Scientist: The target is an RNA-processing protein from Candidatus Naiadarchaeales, with this sequence: MVEYIKITSERLKVLLADKQTIPQIENATHTKIEIDRKTEQIEIYEKKDTPDPLGTWRARDVIKAIGRGFVKETAFRLLDEEAVLIIIDLNEYAHKKKNALERIKGRIIGTEGKSKQRIAEITDTDIVVYGKTVSIIGKLENAELAARAITMLCEGAMHNTVFRMLGREAGAL

The starting design is a 69-residue minibinder: QRGPSLIGTNDAQALLIFEAALDGFKAGKVDQRKINIVLRVLGWNIDISDMSDEEIADLLEEIIEEYRQ

A model of the two together, with the target as the first chain:
């Protein structure tokens, strides 16, 4: 099994700045990771006789998380069996209006980042707003709840409605 | 039952993931918890908590065939 991914040149420099990052991913996922110098495409190859048939997918998700703005230590949560990555494309909510993307990001982040921080704390997730996406790392049910909260904000729900929902649903986690 | 992928995969990528998951499940290398995660992140809202291993394998084969259409 082989996976192909591409991230921005900026995030590729971040990925490569720590020379241990790629070997650590390769070792944890039983993969070989190669970067085409000309295209900057990242290729992830399954190693022969791997004990992990989903290793290339796990390696892809770690690299995608770094590409979407997570620091290495947070992205490495995805090497754990129970953590998932969810990526929300904010352009799907912008409806082609010029300032809509920045308004949606502002609603999610909130004053001094307090809205995003509160969602992350209630759901026990890590959340990053980067470029045109909001990305979430956490256990499956936690990440899904955080994604629901963020989607409601993207759709225009009032912040108190979203946090009331979070208060009800987080107790069931 | 099928919603959008939560991780931005296309159908060809999802097919490869499900094929690897099924083979790993039959070989005992992928457990039911991991199958549940794969289903949910690829947009399949199916409760497998009460399914036998045979039922889970049958479900995955049906899903794989749907991607191949």

Where does it sit?

Colleague: On a site spanning helix, strand and loop. All structures and outcomes here are computed predictions and may not reflect real binding. Binder I7, I17, V38 and V41 gather around target W57, while binder L6 pairs its backbone with target I87. Binder K29 and V30 cover target P53, and binder R33 and R40 form salt bridges with target E81 and E144, respectively.

Scientist: The first step makes I17->M and A21->P in the binder's first helix. Is binding expected to weaken?

Colleague: Yes, it is expected to be far weaker, so the start remains the incumbent, our best design so far. Binder I17 rests against target W57, and A21 grazes target L54. The variant cannot be placed reliably. Proline may disrupt the helix, though either mutation could be responsible.

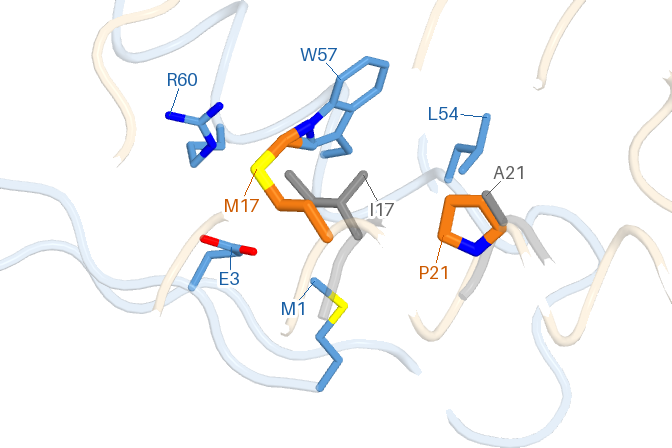
I17->M and A21->P, with old side chains gray, new ones orange, and target residues including L54 and W57 blue. Only one of the repeated predictions is pictured each time, with dashes for its possible hydrogen bonds; the text goes by what most predictions agree on, which may be fewer bonds.

Scientist: Are L6->E in the binder's early loop and I37->E in its second helix predicted to make it stick better?

Colleague: No, predicted binding is much worse, with no dependable pose. Originally, L6 lies against target I86, and I37 skims target E81, V84 and L140. Carboxylates probably suit such greasy or acidic surroundings poorly.

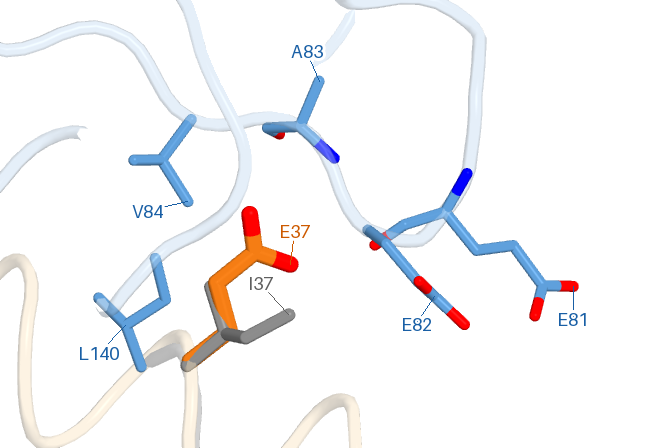
I37->E laid onto the earlier design's pose, near target E81, E82, V84 and L140.

Scientist: Does computed affinity improve with Q13->H in the first helix and R40->Q in the second?

Colleague: No, predicted affinity drops. Q13 only brushes target R60, whereas histidine packs there and hydrogen-bonds to target E3. But Q40, while still touching target L140, gives up the salt bridge to target E144, and the backbone pairing with target I87 disappears. Those losses may outweigh the gains.

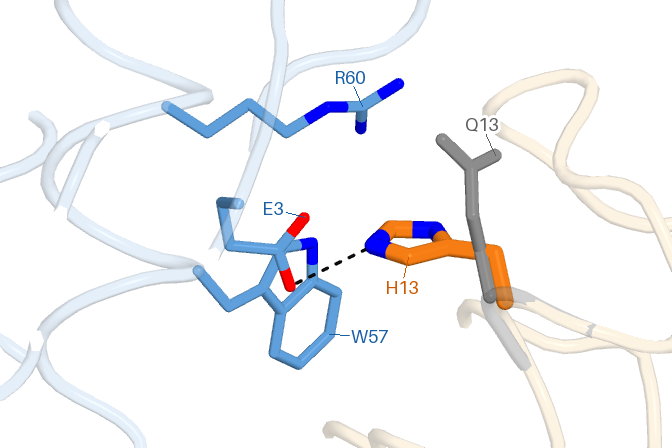
Q13->H beside target E3, W57 and R60.

Scientist: Is binding expected to weaken when R40->Q comes with I37->M instead?

Colleague: Yes, this variant is expected to bind less well than the incumbent. Methionine makes fuller contact with target V84 than isoleucine does, but the bridge to target E144 is again missing. That shared loss suggests binder R40's charge matters, although neither step isolates it.

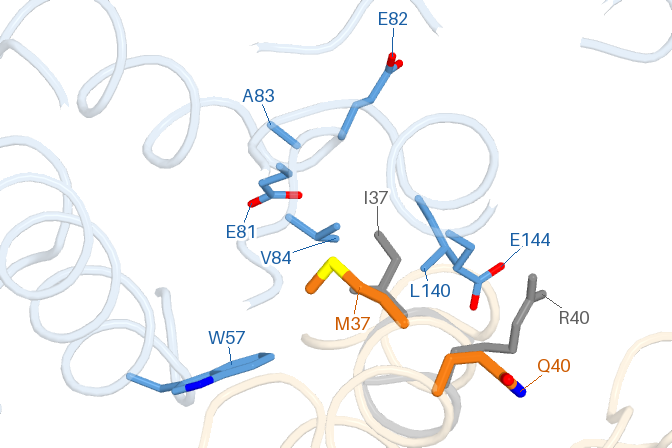
I37->M and R40->Q, with target residues including V84, L140 and E144.

Scientist: Is K29->Y, in the loop between those helices, predicted to make the binder stick better?

Colleague: No, modelled binding worsens. Both lysine and tyrosine lie against target P53, so the contacts leave this unexplained.

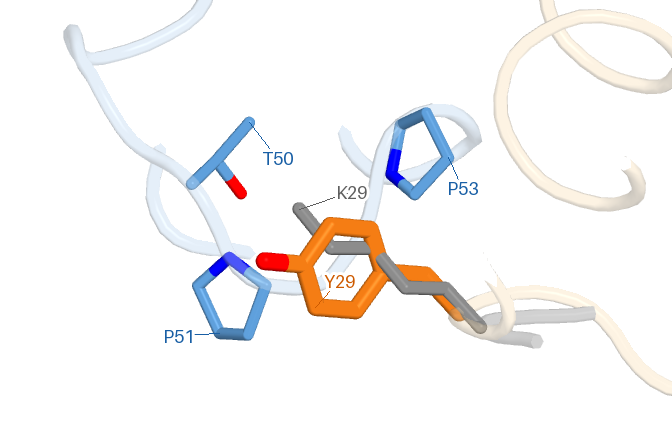
K29->Y beside target T50, P51 and P53.

Scientist: Does I7->V in the early loop improve computed affinity?

Colleague: No, predicted affinity is about steady, and the mutation is not kept. The shorter valine trades packing against target W57 for target K64 and L85, retaining the backbone hydrogen bond to K64. Binder Q13 also gains a hydrogen bond to target R60. The changes plausibly cancel.

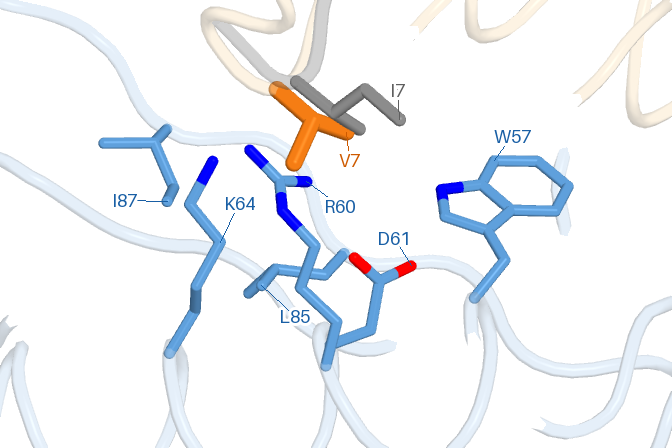
I7->V among target W57, R60, K64 and L85.

Scientist: Would R33->K and I37->V in the second helix be expected to weaken binding?

Colleague: No, predicted binding is comparable, and the incumbent stays. Position 33's salt bridge moves from target E81 to E82, while valine, like isoleucine, touches the target only lightly. These conservative swaps seem to preserve the relevant chemistry.

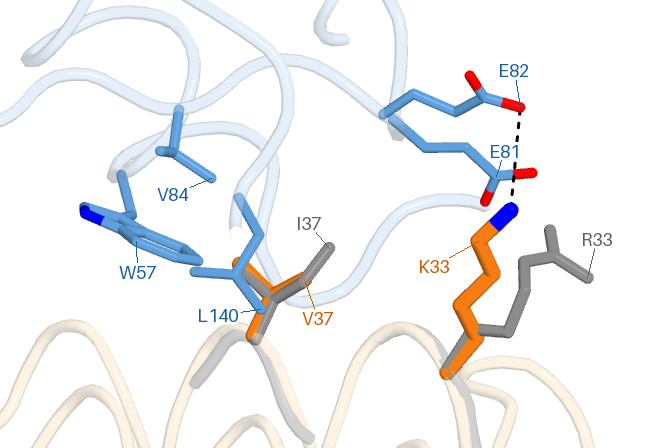
R33->K and I37->V near target E81, E82, V84 and L140.

Scientist: Is the binder expected to stick better with I7->L in the loop and V38->F in the second helix?

Colleague: No, it is predicted to bind worse. Both original residues press against target W57, and neither replacement does. Leucine keeps the backbone bond to target K64, while phenylalanine meets target L54. Hydrophobicity without the matching shape appears insufficient here.

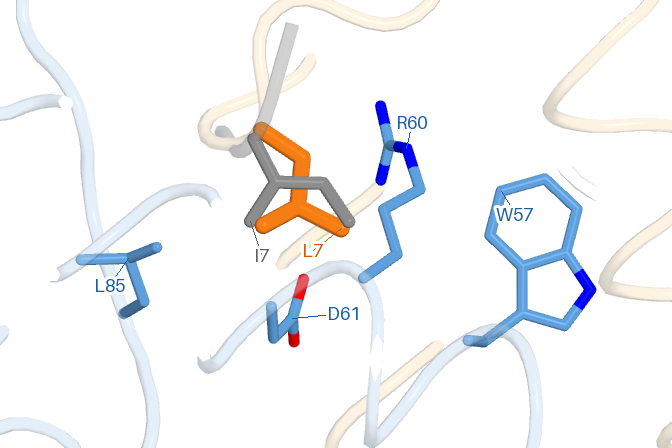
I7->L beside target W57, R60, D61 and L85.

Scientist: Can you tell me whether L6->K, with N36->Y in the second helix, improves modelled affinity?

Colleague: Yes, predicted affinity improves, making this the incumbent. Tyrosine settles against target L140, which asparagine hardly reaches. Lysine loses leucine's packing against target I86 and backbone pairing with target I87. Meanwhile binder I7 shifts from target W57 to I87, and binder R33 exchanges target E81 for bridges to both E82 and E141. The second helix's gains may explain the result, but neither mutation can take sole credit.

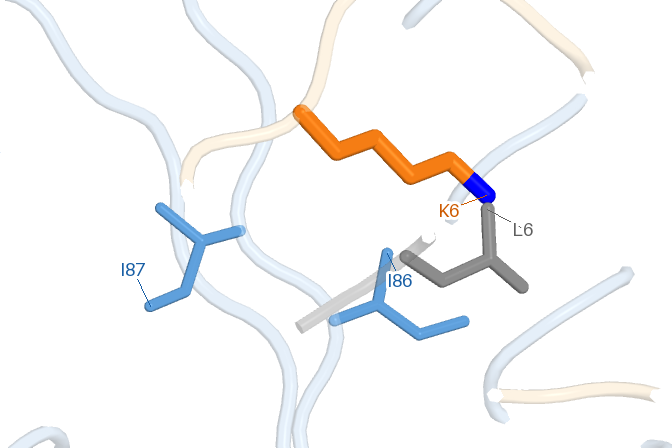
L6->K near target I86 and I87, with the old binder laid onto the new pose.

Scientist: Would K6->I, with A21->I in the first helix, be expected to weaken that incumbent's binding?

Colleague: Yes, predicted binding is weaker. I21 packs more fully against target L54 than alanine does, but position 6 goes from grazing target I87 to having no stable contact, and binder K29 leaves target P53. The added packing apparently fails to compensate.

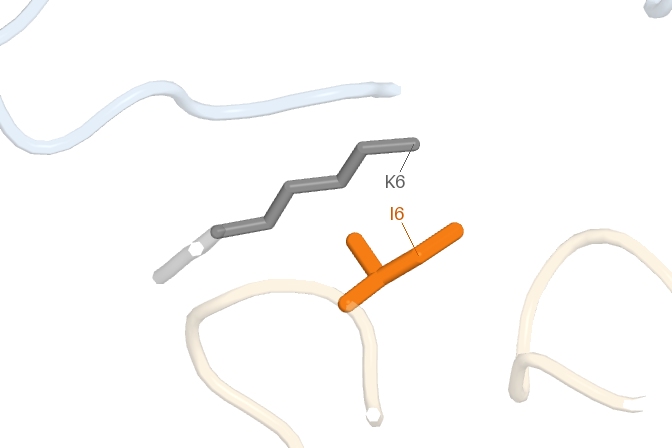
K6->I, with the old binder laid onto the new pose and no target residue near enough to draw.

Scientist: Are the loop mutations G8->Q and K29->W predicted to make the binder stick better?

Colleague: Yes, modelled binding improves, and both are carried forward. Glycine scarcely meets target K64, whereas glutamine lies against target I87 and makes a backbone hydrogen bond to target R60. Tryptophan extends position 29's coverage from target P53 to P51 as well, and broad aromatic faces often suit proline rings. Binder K6 now pairs with target I87's backbone and forms a salt bridge with target E144, while binder I7 returns to target W57. Either mutation, or both, may drive the gain.

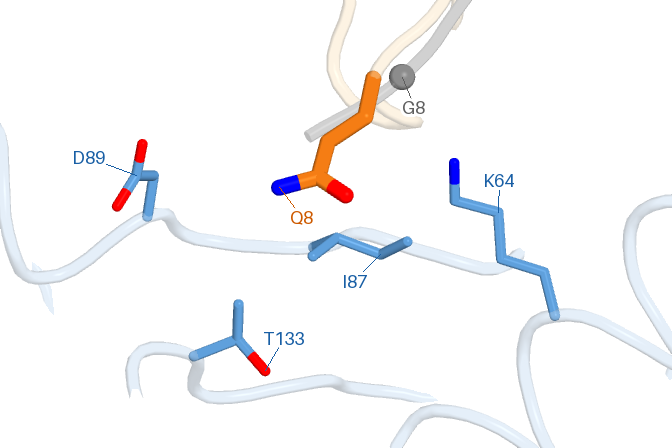
G8->Q among target K64, I87, D89 and T133.

Scientist: Does predicted affinity improve with K6->R and the reversal Q8->G?

Colleague: No, computed affinity drops sharply. Arginine still touches target I86 but lacks lysine's links to target I87 and E144. Glycine gives up glutamine's packing and its bond to target R60. Keeping a positive charge at position 6 seems insufficient to hold this loop in place.

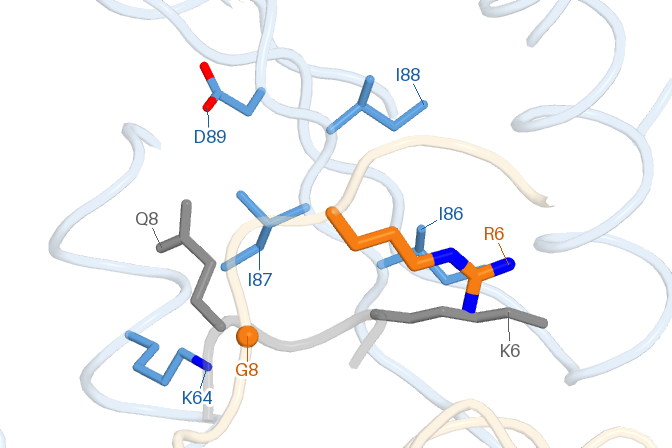
K6->R and Q8->G near target K64, I86, I87 and D89, with the old binder laid onto the new pose.

Scientist: Is binding expected to weaken with K6->L alone, restoring the starting residue?

Colleague: Yes, it is expected to be much weaker. Leucine preserves the contact with target I86 and the pairing with target I87, but cannot form the salt bridge to target E144. Binder I7 also loses a backbone bond to target R60. This isolates lysine's value in the incumbent, plausibly from a chain that packs while its charged tip reaches the glutamate.

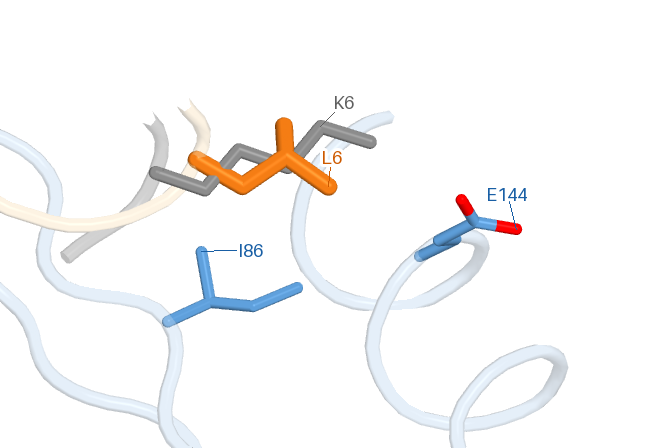
K6->L beside target I86 and E144.

Scientist: Are K6->F and Y36->L expected to make it stick better?

Colleague: No, predicted binding is far worse. Leucine, like tyrosine, contacts target L140, but phenylalanine retains only target I86 among lysine's partners. Binder I7 and Q8 also lose their backbone bonds to target R60. A loosened loop is a likely cause, though the tyrosine's removal may contribute.

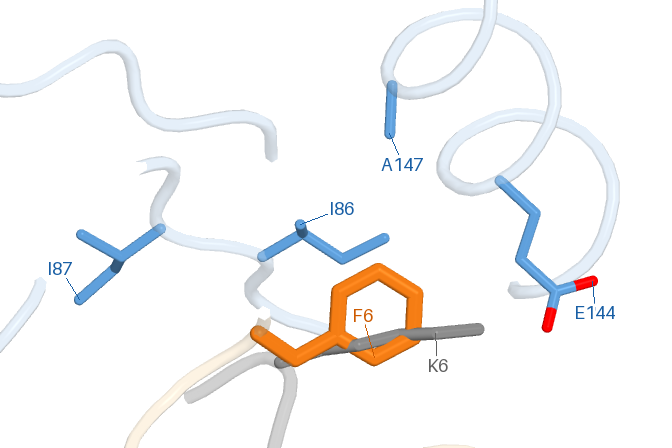
K6->F among target I86, I87, E144 and A147.

Scientist: Does I7->D in that same loop improve computed affinity?

Colleague: Yes, predicted affinity improves greatly, and this becomes the incumbent. Isoleucine offers packing against target W57 and L85 and a backbone bond to target R60. Aspartate instead hydrogen-bonds to W57, forms a salt bridge with R60 and makes a backbone bond to target K64. Binder T9 and Q13 gain hydrogen bonds to R60 as Q8 loses its own. This polar network apparently outweighs having the like charge of target D61 close by.

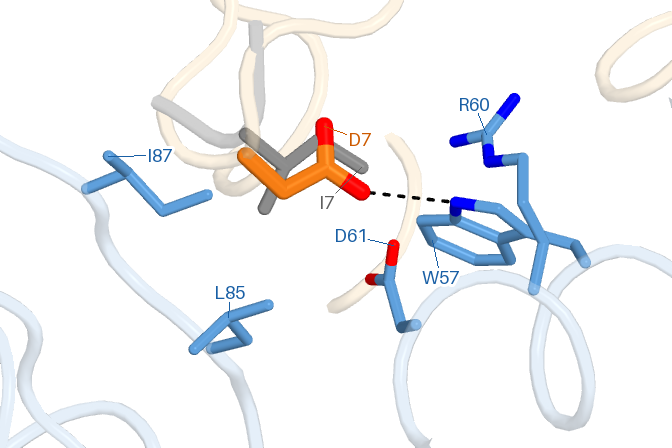
I7->D among target W57, R60, D61 and L85.

Scientist: Is binding expected to weaken with A21->R in the first helix and K34->R in the second?

Colleague: Yes, predicted binding is far weaker, and no reliable pose emerges. In the incumbent, A21 grazes target L54, while K34 lies against it, bonds to target E81's backbone and sits near target R58. Two bulky arginines might crowd this spot and add repulsion, but their effects cannot be separated.

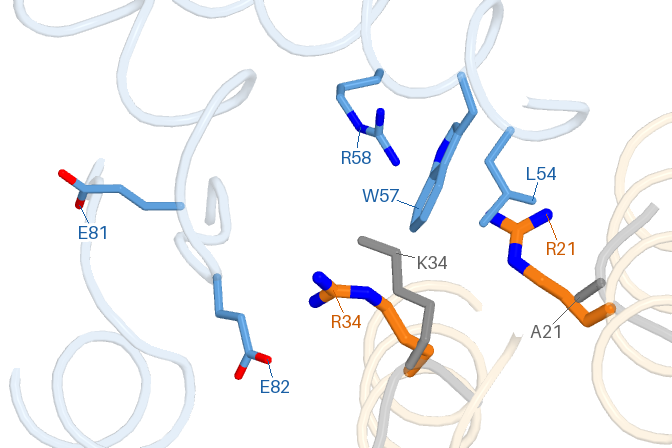
A21->R and K34->R near target L54, R58 and E81.

Scientist: Is K6->A, with A20->E in the first helix, predicted to make the binder stick better?

Colleague: No, modelled binding is much worse, and the variant's placement is uncertain. Alanine removes most of the side chain that lies against target I86 and E144. Glutamate adds bulk and charge where A20 skims target M1, P53 and L54. Either could be costly.

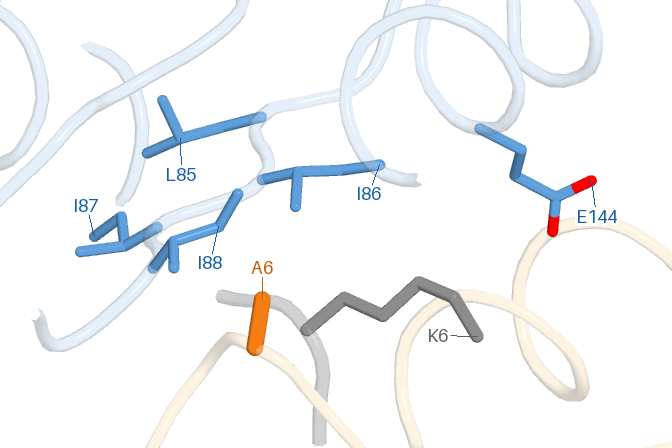
K6->A laid onto the earlier design's pose, near target I86, I87 and E144.

Scientist: Which design is best overall?

Colleague: The one carrying L6->K, I7->D, G8->Q, K29->W and N36->Y, predicted to bind far better than the start: QRGPSKDQTNDAQALLIFEAALDGFKAGWVDQRKIYIVLRVLGWNIDISDMSDEEIADLLEEIIEEYRQ

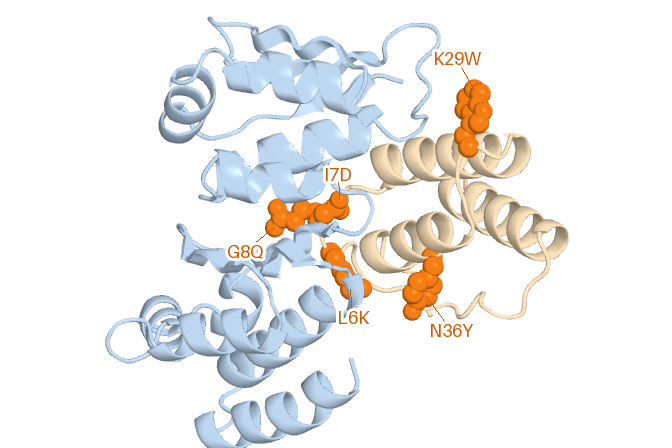
The whole final complex, with the target pale blue, the binder pale orange and side chains that differ from the start as orange spheres.

Scientist: So what does this target want from a binder?

Colleague: The predictions most clearly favor two charged residues in the binder's early loop, each supported by a single mutation. Lysine at 6 reaches target I86 and E144 while its backbone pairs with target I87, and aspartate at 7 engages target W57 and R60. Glutamine at 8, tryptophan at 29 against target P53 and tyrosine at 36 against target L140 are favored too, though only as parts of paired changes.

The favored design also keeps hydrophobic binder I17, V38, V41 and L42 around target W57, with positive residues at 33 and 40 facing target E82, E141 and E144. The predictions argue against replacing binder K6 or putting tyrosine at 29. Less certainly, since these mutations come in pairs, they discourage neutralizing 40, enlarging 38, placing proline or bulk at 21, and putting glutamate at 20 or 37.